The target is an HI0074 family nucleotidyltransferase substrate-binding subunit from Bacillaceae.

Target sequence: MNDIIRDAAIQRFEFTFEASWKAAKQYLFDIEGLDIGSPKGVIRSSREVGLLSDDETILALKMVDHRNLTVYTYNEELSIEIFQQLTNYLDLIGKWLKQIKERC

Starting nanobody, numbered sequentially along the chain: QVQLVESGGGLVQAGGSLRLSCAASGSITSDDTMGWYRQAPGKQRELVAAIITGGSTIYADSVKGRFTLSRDNAKNTVYLQMNSLKPEDTAVYYCNVGDDREYWGQGTQVTVSS

Predicted structure:
């Protein structure tokens, strides 16, 4: 695997993740009246209000774990694992944001 | 607020063993990541081992096969069993819990002498 391509993809995921959970945070505040201060809290509340299914919630929580670990990643095995999941994570984010837009 | 209490550090000769404990107080959920990081003087803090959502365990390459991470969810505690310690394992070891990158324990010093 080309390490340069993998690292670039992970970096783009990190940016997309930040924008996405903050959009969900704003939705929960504006529409649902919930003031949630953490990514995992936003994901759990998204499940409760129906933005995510049970299976999507499990994947989203794992996504947060992977994103948090990228700050401290010099572990090749972890980087490969994250890269293998990126398509699934980006698809999940797309579905999550679509649910938010449909309710606004 | 979650408080983290690390223990088990100390001075040990190369080849020896130590077991670190990190007990979390306060409200945490079973889906929170728990793990250990370390920082040697003049170096950046690096991942040692972590348990993530779904139960997978990630180890730094430098400790794989020598360190074992375990978690007791009922006690909100992680343990790091460190075997076959080397002088390069000398560092302050920090526990981290949850998705809050700003909250860390106070650290516990591990010193491995030749």
């Amino acid at each position: 695997m080309n390490d340069i391509i993998r690292d670039a993809a992970i970096q783009r995921f990190e940016f997309t993740f930040e924008a996405s959970w903050k959009a969900a945070k704003q939705y929960l505040f504006d529409i649902e009246g919930l003031d949630i201060g953490s990514p995992k809290g936003v994901i759990r509340s998204s499940r409760e209000v129906g933005l995510l299914s049970d299976d999507e919630t499990i994947l989203a929580l794992k996504m947060v774990d992977h994103r948090n670990l990228t700050v401290y990643t010099y572990n090749e095995e972890l980087s490969i694992e994250i890269f293998q999941q990126l398509t699934n994570y980006l698809d999940l984010i797309g579905k999550w944001l679509k649910q938010i837009k449909e309710r606004c | 607020q979650v408080q983290l209490v690390e223990s088990g550090g100390g001075l040990v000769q190369a080849g020896g063993s130590l077991r670190l404990s990190c007990a979390a107080s306060g409200s945490i959920t079973s889906d929170d990541t728990m793990g250990w990081y370390r920082q040697a003087p003049g170096k950046q803090r690096e991942l040692v081992a972590a348990i993530i959502t779904g139960g997978s365990t990630i180890y730094a390459d430098s400790v794989k096969g020598r360190f074992t991470l375990s978690r007791d969810n009922a006690k909100n505690t992680v343990y790091l069993q460190m075997n076959s310690l080397k002088p390069e394992d000398t560092a302050v070891y920090y526990c981290n819990v949850g998705d809050d990158r700003e909250y860390w324990g106070q650290g516990t010093q591990v010193t491995v002498s030749s």

Nothing here was tested at the bench: all structures and effects on binding are computed predictions.

Thr33 to Ser, in the binder's CDR1, produces predicted binding about equal to that of the starting design, which remains the current lead. Threonine hydrogen-bonds to the target's Asp65, while serine only grazes Asp65 and Lys40. That bond appears dispensable.

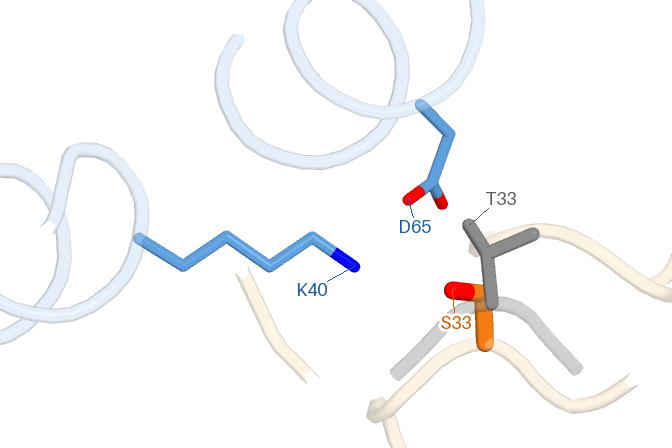
Thr33 to Ser beside the target's Lys40 and Asp65, with the old side chain gray, the new one orange and target residues blue. Each close-up shows one of several predicted models, with close polar atoms joined by dashes; the discussion ignores those that don't recur across predictions.

Here's the takeaway for Thr29 to Phe in CDR1 with Arg101 to Phe in CDR3: predicted binding holds steady, so neither is kept. Phe29 lies against the target's Arg44, replacing a hydrogen bond. Phe101 gives up a salt bridge to the target's Glu18 but rests against Asn68 and Tyr72. The added packing may offset the lost polar contacts.

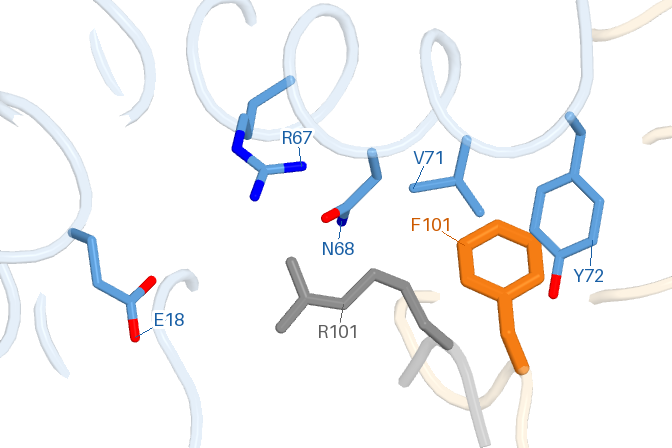
Arg101 to Phe, with the target's Glu18, Asn68 and Tyr72.

Consider Asp99 to Ser in CDR3. Predicted affinity is essentially unchanged, and the current lead stays. Aspartate hydrogen-bonds to the backbone of the target's Lys40, which serine scarcely reaches. The binder's Gly98 picks up a backbone bond to Lys40, perhaps compensating.

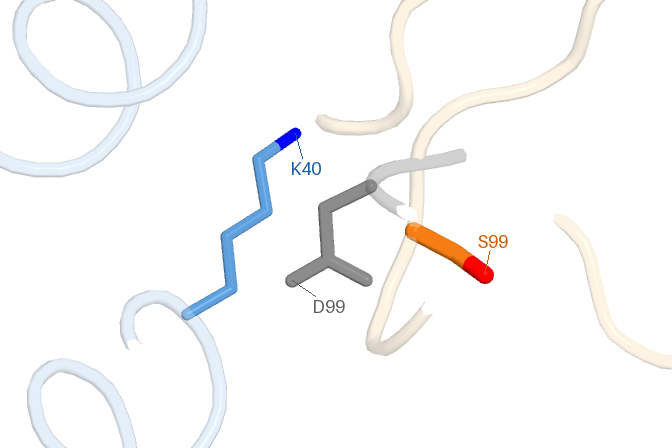
Asp99 to Ser near the target's Lys40, with the old binder laid onto the new pose.

The Thr29 to Tyr variant should bind about as well as the current lead, and is set aside. Like phenylalanine, tyrosine trades the hydrogen bond to the target's Arg44 for contact through a ring, apparently an even exchange.

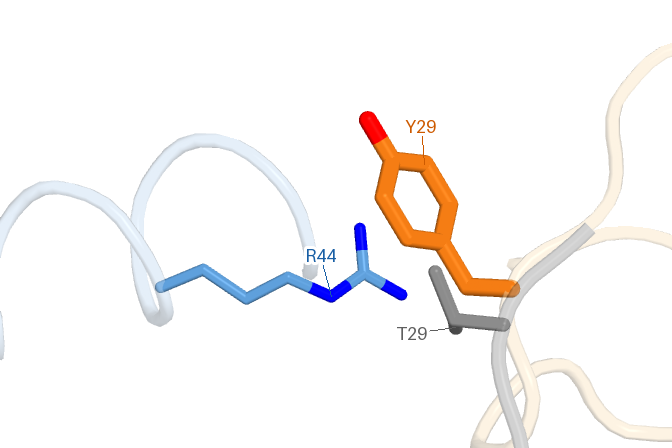
Thr29 to Tyr beside the target's Arg44.

The Thr33 to Asn form is predicted to perform better than the current lead, and replaces it. Asparagine sits against the target's Asp65 without threonine's hydrogen bond. The gain may arise elsewhere: the binder's Thr53 now meets the target's Lys62, and framework Asp61 engages the target's Asn75, although Thr29 and Tyr59 lose hydrogen bonds.

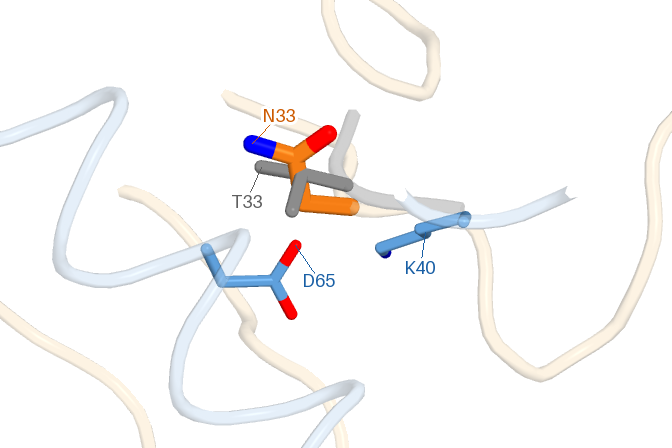
Thr33 to Asn, with the target's Lys40 and Asp65.

Gly98 to Asn with Asp99 to Gly, versus the current lead: weaker in the prediction, and not kept. Asn98 only brushes the target's Lys40 and Asn68, while Gly99 gives up aspartate's packing against Lys40. The binder's Asp61 also lets go of the target's Asn75. Neither mutation can be blamed individually.

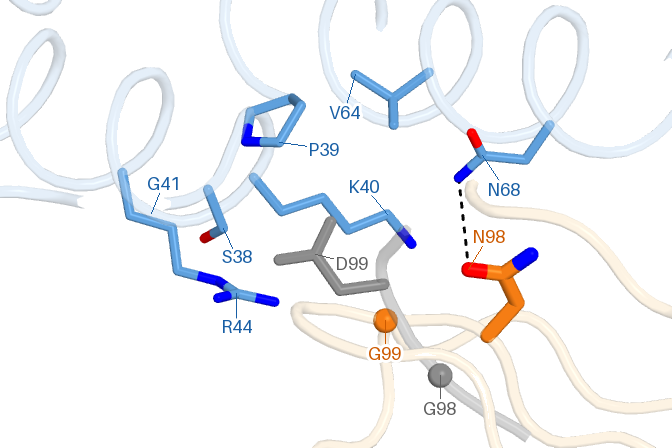
Gly98 to Asn and Asp99 to Gly, near the target's Ser38, Lys40 and Asn68.

Ser56 to Thr, in CDR2, produces much looser predicted binding than the current lead and is dropped. Serine makes only glancing contact with the target's Lys62 and Glu81. The threonine variant cannot be placed reliably on the target, so its contacts offer no explanation.

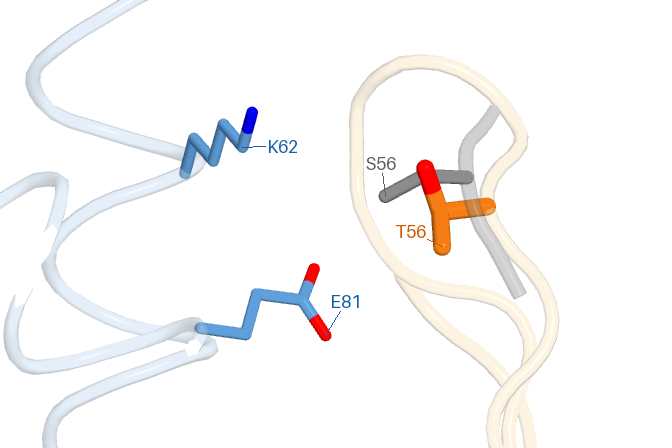
Ser56 to Thr, with the target's Lys62 and Glu81.

Here's the takeaway for Asn33 to Ser with Thr53 to Tyr in CDR2: predicted binding improves, and this becomes the current lead. Ser33 eases away from the target's Asp65. Tyr53 loses threonine's side-chain bond to Asp65 but keeps the backbone one, and lies across the target's Ile58 and Leu61. Since Ser33 alone made little difference to the starting design, the likely source of the gain is the ring covering this hydrophobic helix surface.

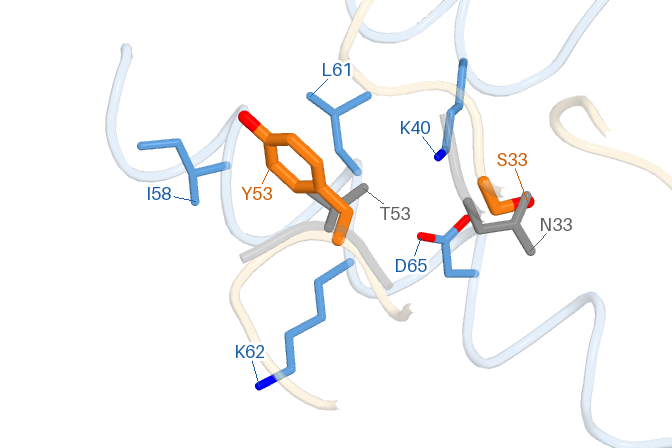
Asn33 to Ser and Thr53 to Tyr, with the target's Ile58, Leu61 and Asp65.

Consider Tyr53 to Thr with Arg101 to Phe. Predicted affinity falls far below the current lead's, so both are discarded. Thr53 hydrogen-bonds to the target's Lys40 and Asp65 but no longer reaches its Ile58. Phe101 swaps a bond to the backbone of the target's Asn68 for packing against Asn68 and Tyr72. Losing Tyr53 is a plausible cause, though Phe101 may contribute.

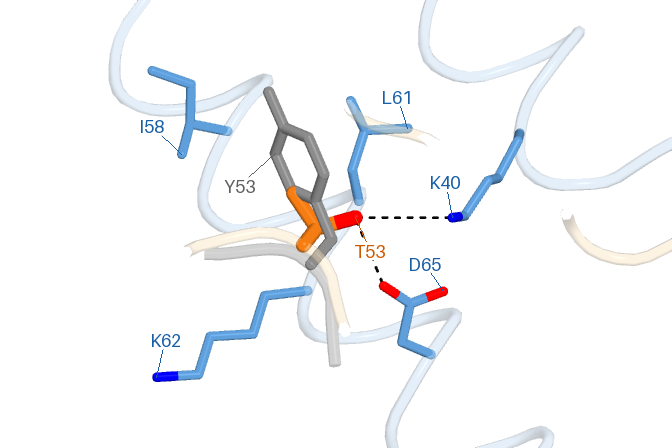
Tyr53 to Thr, with the target's Lys40, Ile58, Leu61 and Asp65.

The variant pairing Asp31 to Trp with Ser33 to Gln should bind far less tightly than the current lead, which stands. In CDR1, Asp31 forms a salt bridge with the target's Arg44, makes a backbone bond to Lys40 and touches Leu61. Tryptophan finds no lasting contact, while Gln33 leans on the target's Asp65. The missing charge pair may matter, but the mutations are not separated.

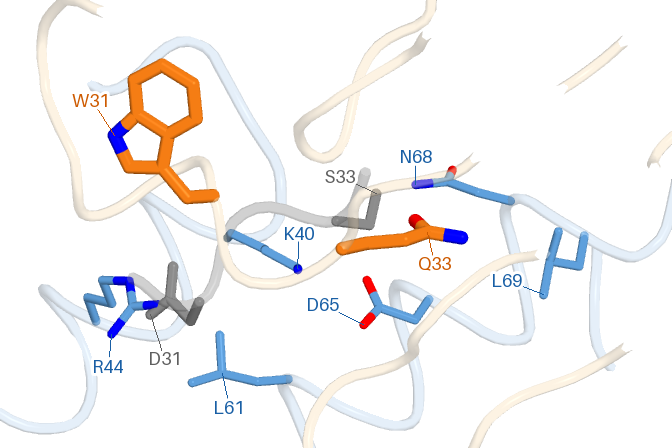
Asp31 to Trp and Ser33 to Gln, near the target's Lys40, Arg44, Leu61 and Asp65.

The form with Thr29 to Phe and Asp99 to Gly is predicted to outperform the current lead, and takes over. Phe29 rests against the target's Arg44, replacing a hydrogen bond. Gly99 sheds aspartate's bonds to the target's Ser38, Lys40 and Asn68, while the binder's Asp61 regains the target's Asn75 and the backbone of Glu76. Each mutation appeared earlier in a pair that brought no gain, so context seems important.

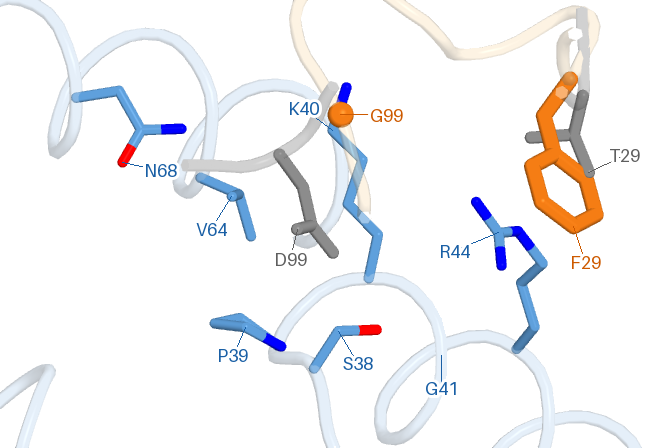
Thr29 to Phe and Asp99 to Gly, with the target's Ser38, Lys40, Arg44 and Asn68.

Tyr53 to Pro versus the current lead: far weaker in the prediction, and rejected. Proline loses the contacts with the target's Ile58 and Leu61 and, lacking an amide hydrogen, cannot donate a backbone bond to Asp65. The binder's Asp31 also slips from the target's Lys40 and Leu61, suggesting the disturbance spreads to CDR1.

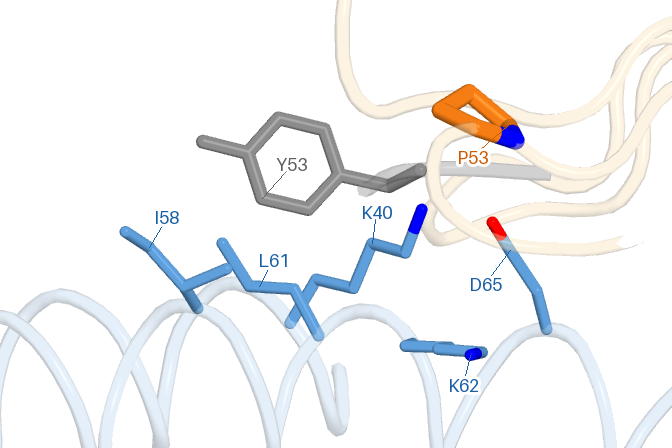
Tyr53 to Pro, with the target's Ile58, Leu61 and Asp65.

Phe29 to Ser with Tyr53 to Ser produces much looser predicted binding, leaving the current lead in place. Ser29 hardly reaches the target's Arg44. Ser53 keeps the backbone bond to the target's Asp65 and touches Leu61, but misses Ile58. With both rings gone, that bond is apparently not enough.

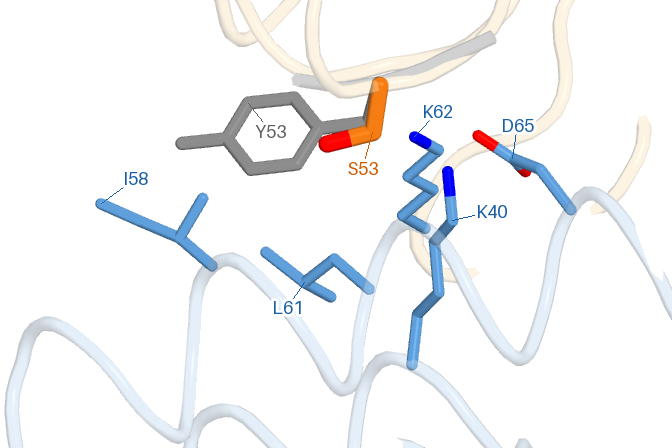
Tyr53 to Ser, with the target's Ile58, Leu61 and Asp65.

Here's the takeaway for Tyr53 to Pro with Ser56 to Thr: predicted binding deteriorates sharply, and neither is kept. Proline again abandons the target's Ile58 and Leu61, while position 56 only skims the target's Glu81 with either side chain. Each mutation has already caused a large predicted loss alone.

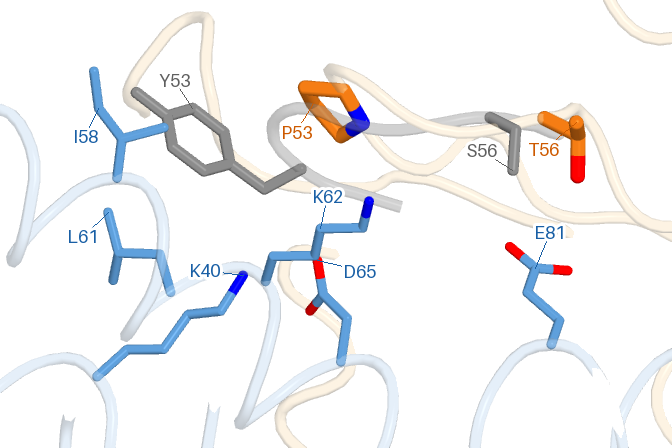
Tyr53 to Pro and Ser56 to Thr, with the target's Ile58, Leu61, Asp65 and Glu81.

Consider Gly54 to Leu in CDR2. Predicted affinity is lowered, so glycine stays. Leucine reaches the target's Ile58 from a position that had no regular contact, but the binder's Asp61 loses the target's Asn75 and Glu76. The loop may need glycine's backbone freedom more than extra hydrophobic contact.

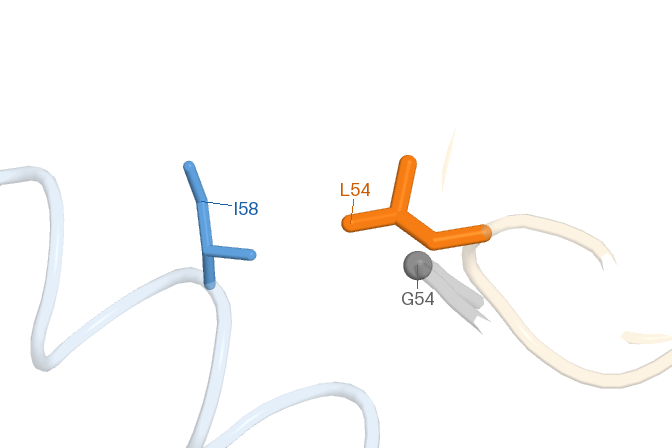
Gly54 to Leu beside the target's Ile58.

The variant with the binder's Ile58 to Val and Gly98 to Asn should bind more tightly than the current lead, and succeeds it. Val58, in CDR2, sits against the target's Leu78 just as isoleucine does. Asn98 grazes the target's Lys40, as glycine does, and also Asn68. These small changes in contact do not explain the gain.

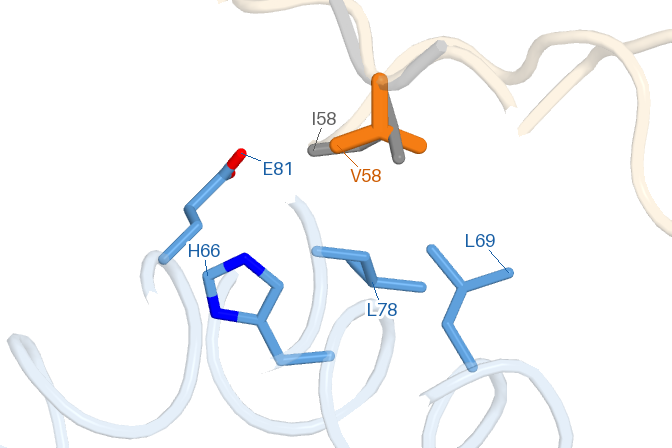
The binder's Ile58 to Val, with the target's His66, Leu69, Leu78 and Glu81.

The form with Asp31 to Thr and Gly54 to Leu is predicted to perform far worse than the current lead, and is dropped. Thr31 hydrogen-bonds to the target's Arg44, but the salt bridge and the contacts with Lys40 and Leu61 disappear. Leu54 only brushes the target's Ile58 and Lys62, and the binder's Ile52 and Tyr53 lose some packing. Leu54 was already unfavorable alone, and removing the aspartate may add to the cost.

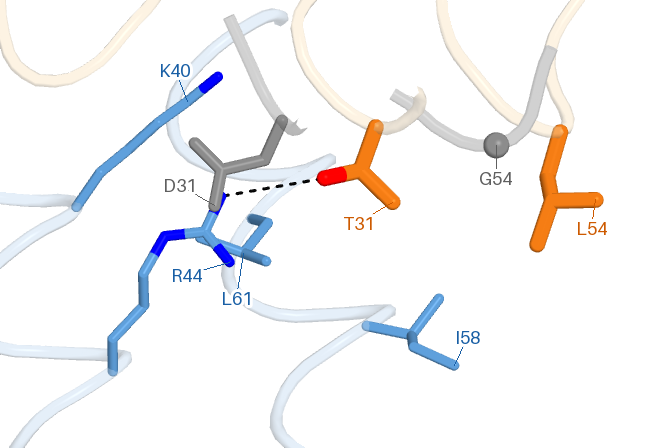
Asp31 to Thr and Gly54 to Leu, with the target's Lys40, Arg44, Ile58 and Leu61.

Tyr53 to Pro versus the current lead, now carrying Val58 and Asn98: far weaker in the prediction, so tyrosine stays. The contacts with the target's Ile58 and Leu61 vanish again, as does the backbone bond to Asp65. New salt bridges from the binder's Asp32 to the target's Lys40 and Arg44 apparently cannot compensate.

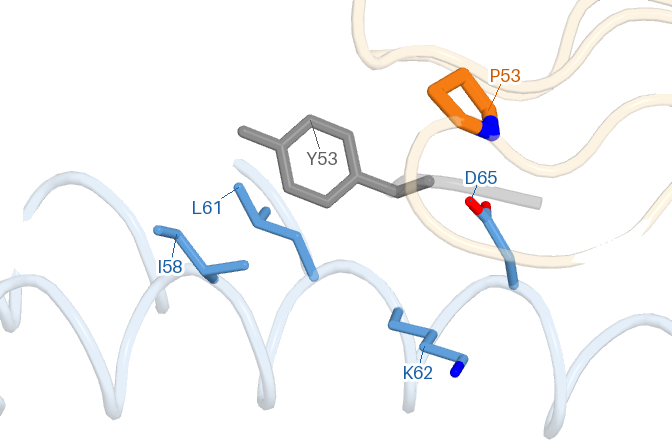
Tyr53 to Pro, with the target's Ile58, Leu61, Lys62 and Asp65.

Phe29 to Glu with Tyr53 to Asp produces much looser predicted binding than the current lead, and is not kept. Despite its complementary charge, Glu29 scarcely meets the target's Arg44. Asp53 loses the target's Ile58 and Leu61 and the backbone bond to Asp65. A carboxylate is probably ill suited to a hydrophobic patch bordered by another acid.

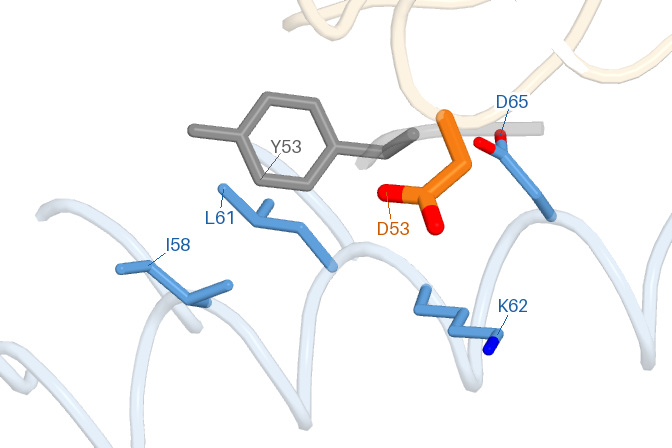
Tyr53 to Asp, with the target's Ile58, Leu61, Lys62 and Asp65.

The best design overall carries Thr29 to Phe, Thr33 to Ser, Thr53 to Tyr, Ile58 to Val, Gly98 to Asn and Asp99 to Gly. It is predicted to bind far better than the starting nanobody, with a confidently modelled interface.

Final sequence: QVQLVESGGGLVQAGGSLRLSCAASGSIFSDDSMGWYRQAPGKQRELVAAIIYGGSTVYADSVKGRFTLSRDNAKNTVYLQMNSLKPEDTAVYYCNVNGDREYWGQGTQVTVSS

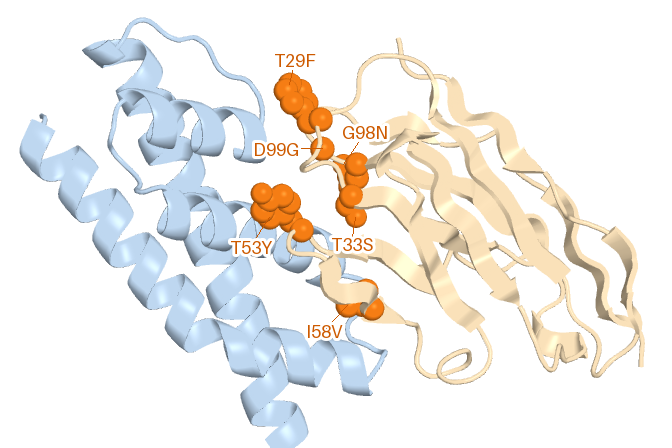
The whole final complex, with the target pale blue, the binder pale orange and side chains that differ from the start as orange spheres.

Above all, the predictions favor tyrosine at binder position 53, covering the target's Ile58 and Leu61 while its backbone bonds to Asp65. Beside it, the binder's Ile52 lies against the target's Lys62, Asp65, His66 and Leu69, and Val58 supplies a small hydrophobic contact with Leu78. Around the target's Arg44, the favored design places a ring at position 29 and acids at 31 and 100, though the ring's own contribution is unproven. The framework also takes part, although it was never mutated: Tyr37 and Leu47 meet the target's Tyr72, Asp61 holds the stretch from Asn75 to Glu77, and Lys64 pairs with Glu77.

The predictions argue against proline at binder position 53, leucine at 54 and threonine at 56. Small polar or acidic replacements for Tyr53, and replacements for Asp31, also fare badly, though only paired variants test them. Positions 33, 98 and 99 need no strong side-chain contact, and the favored residues there seem to depend on the rest of the binder.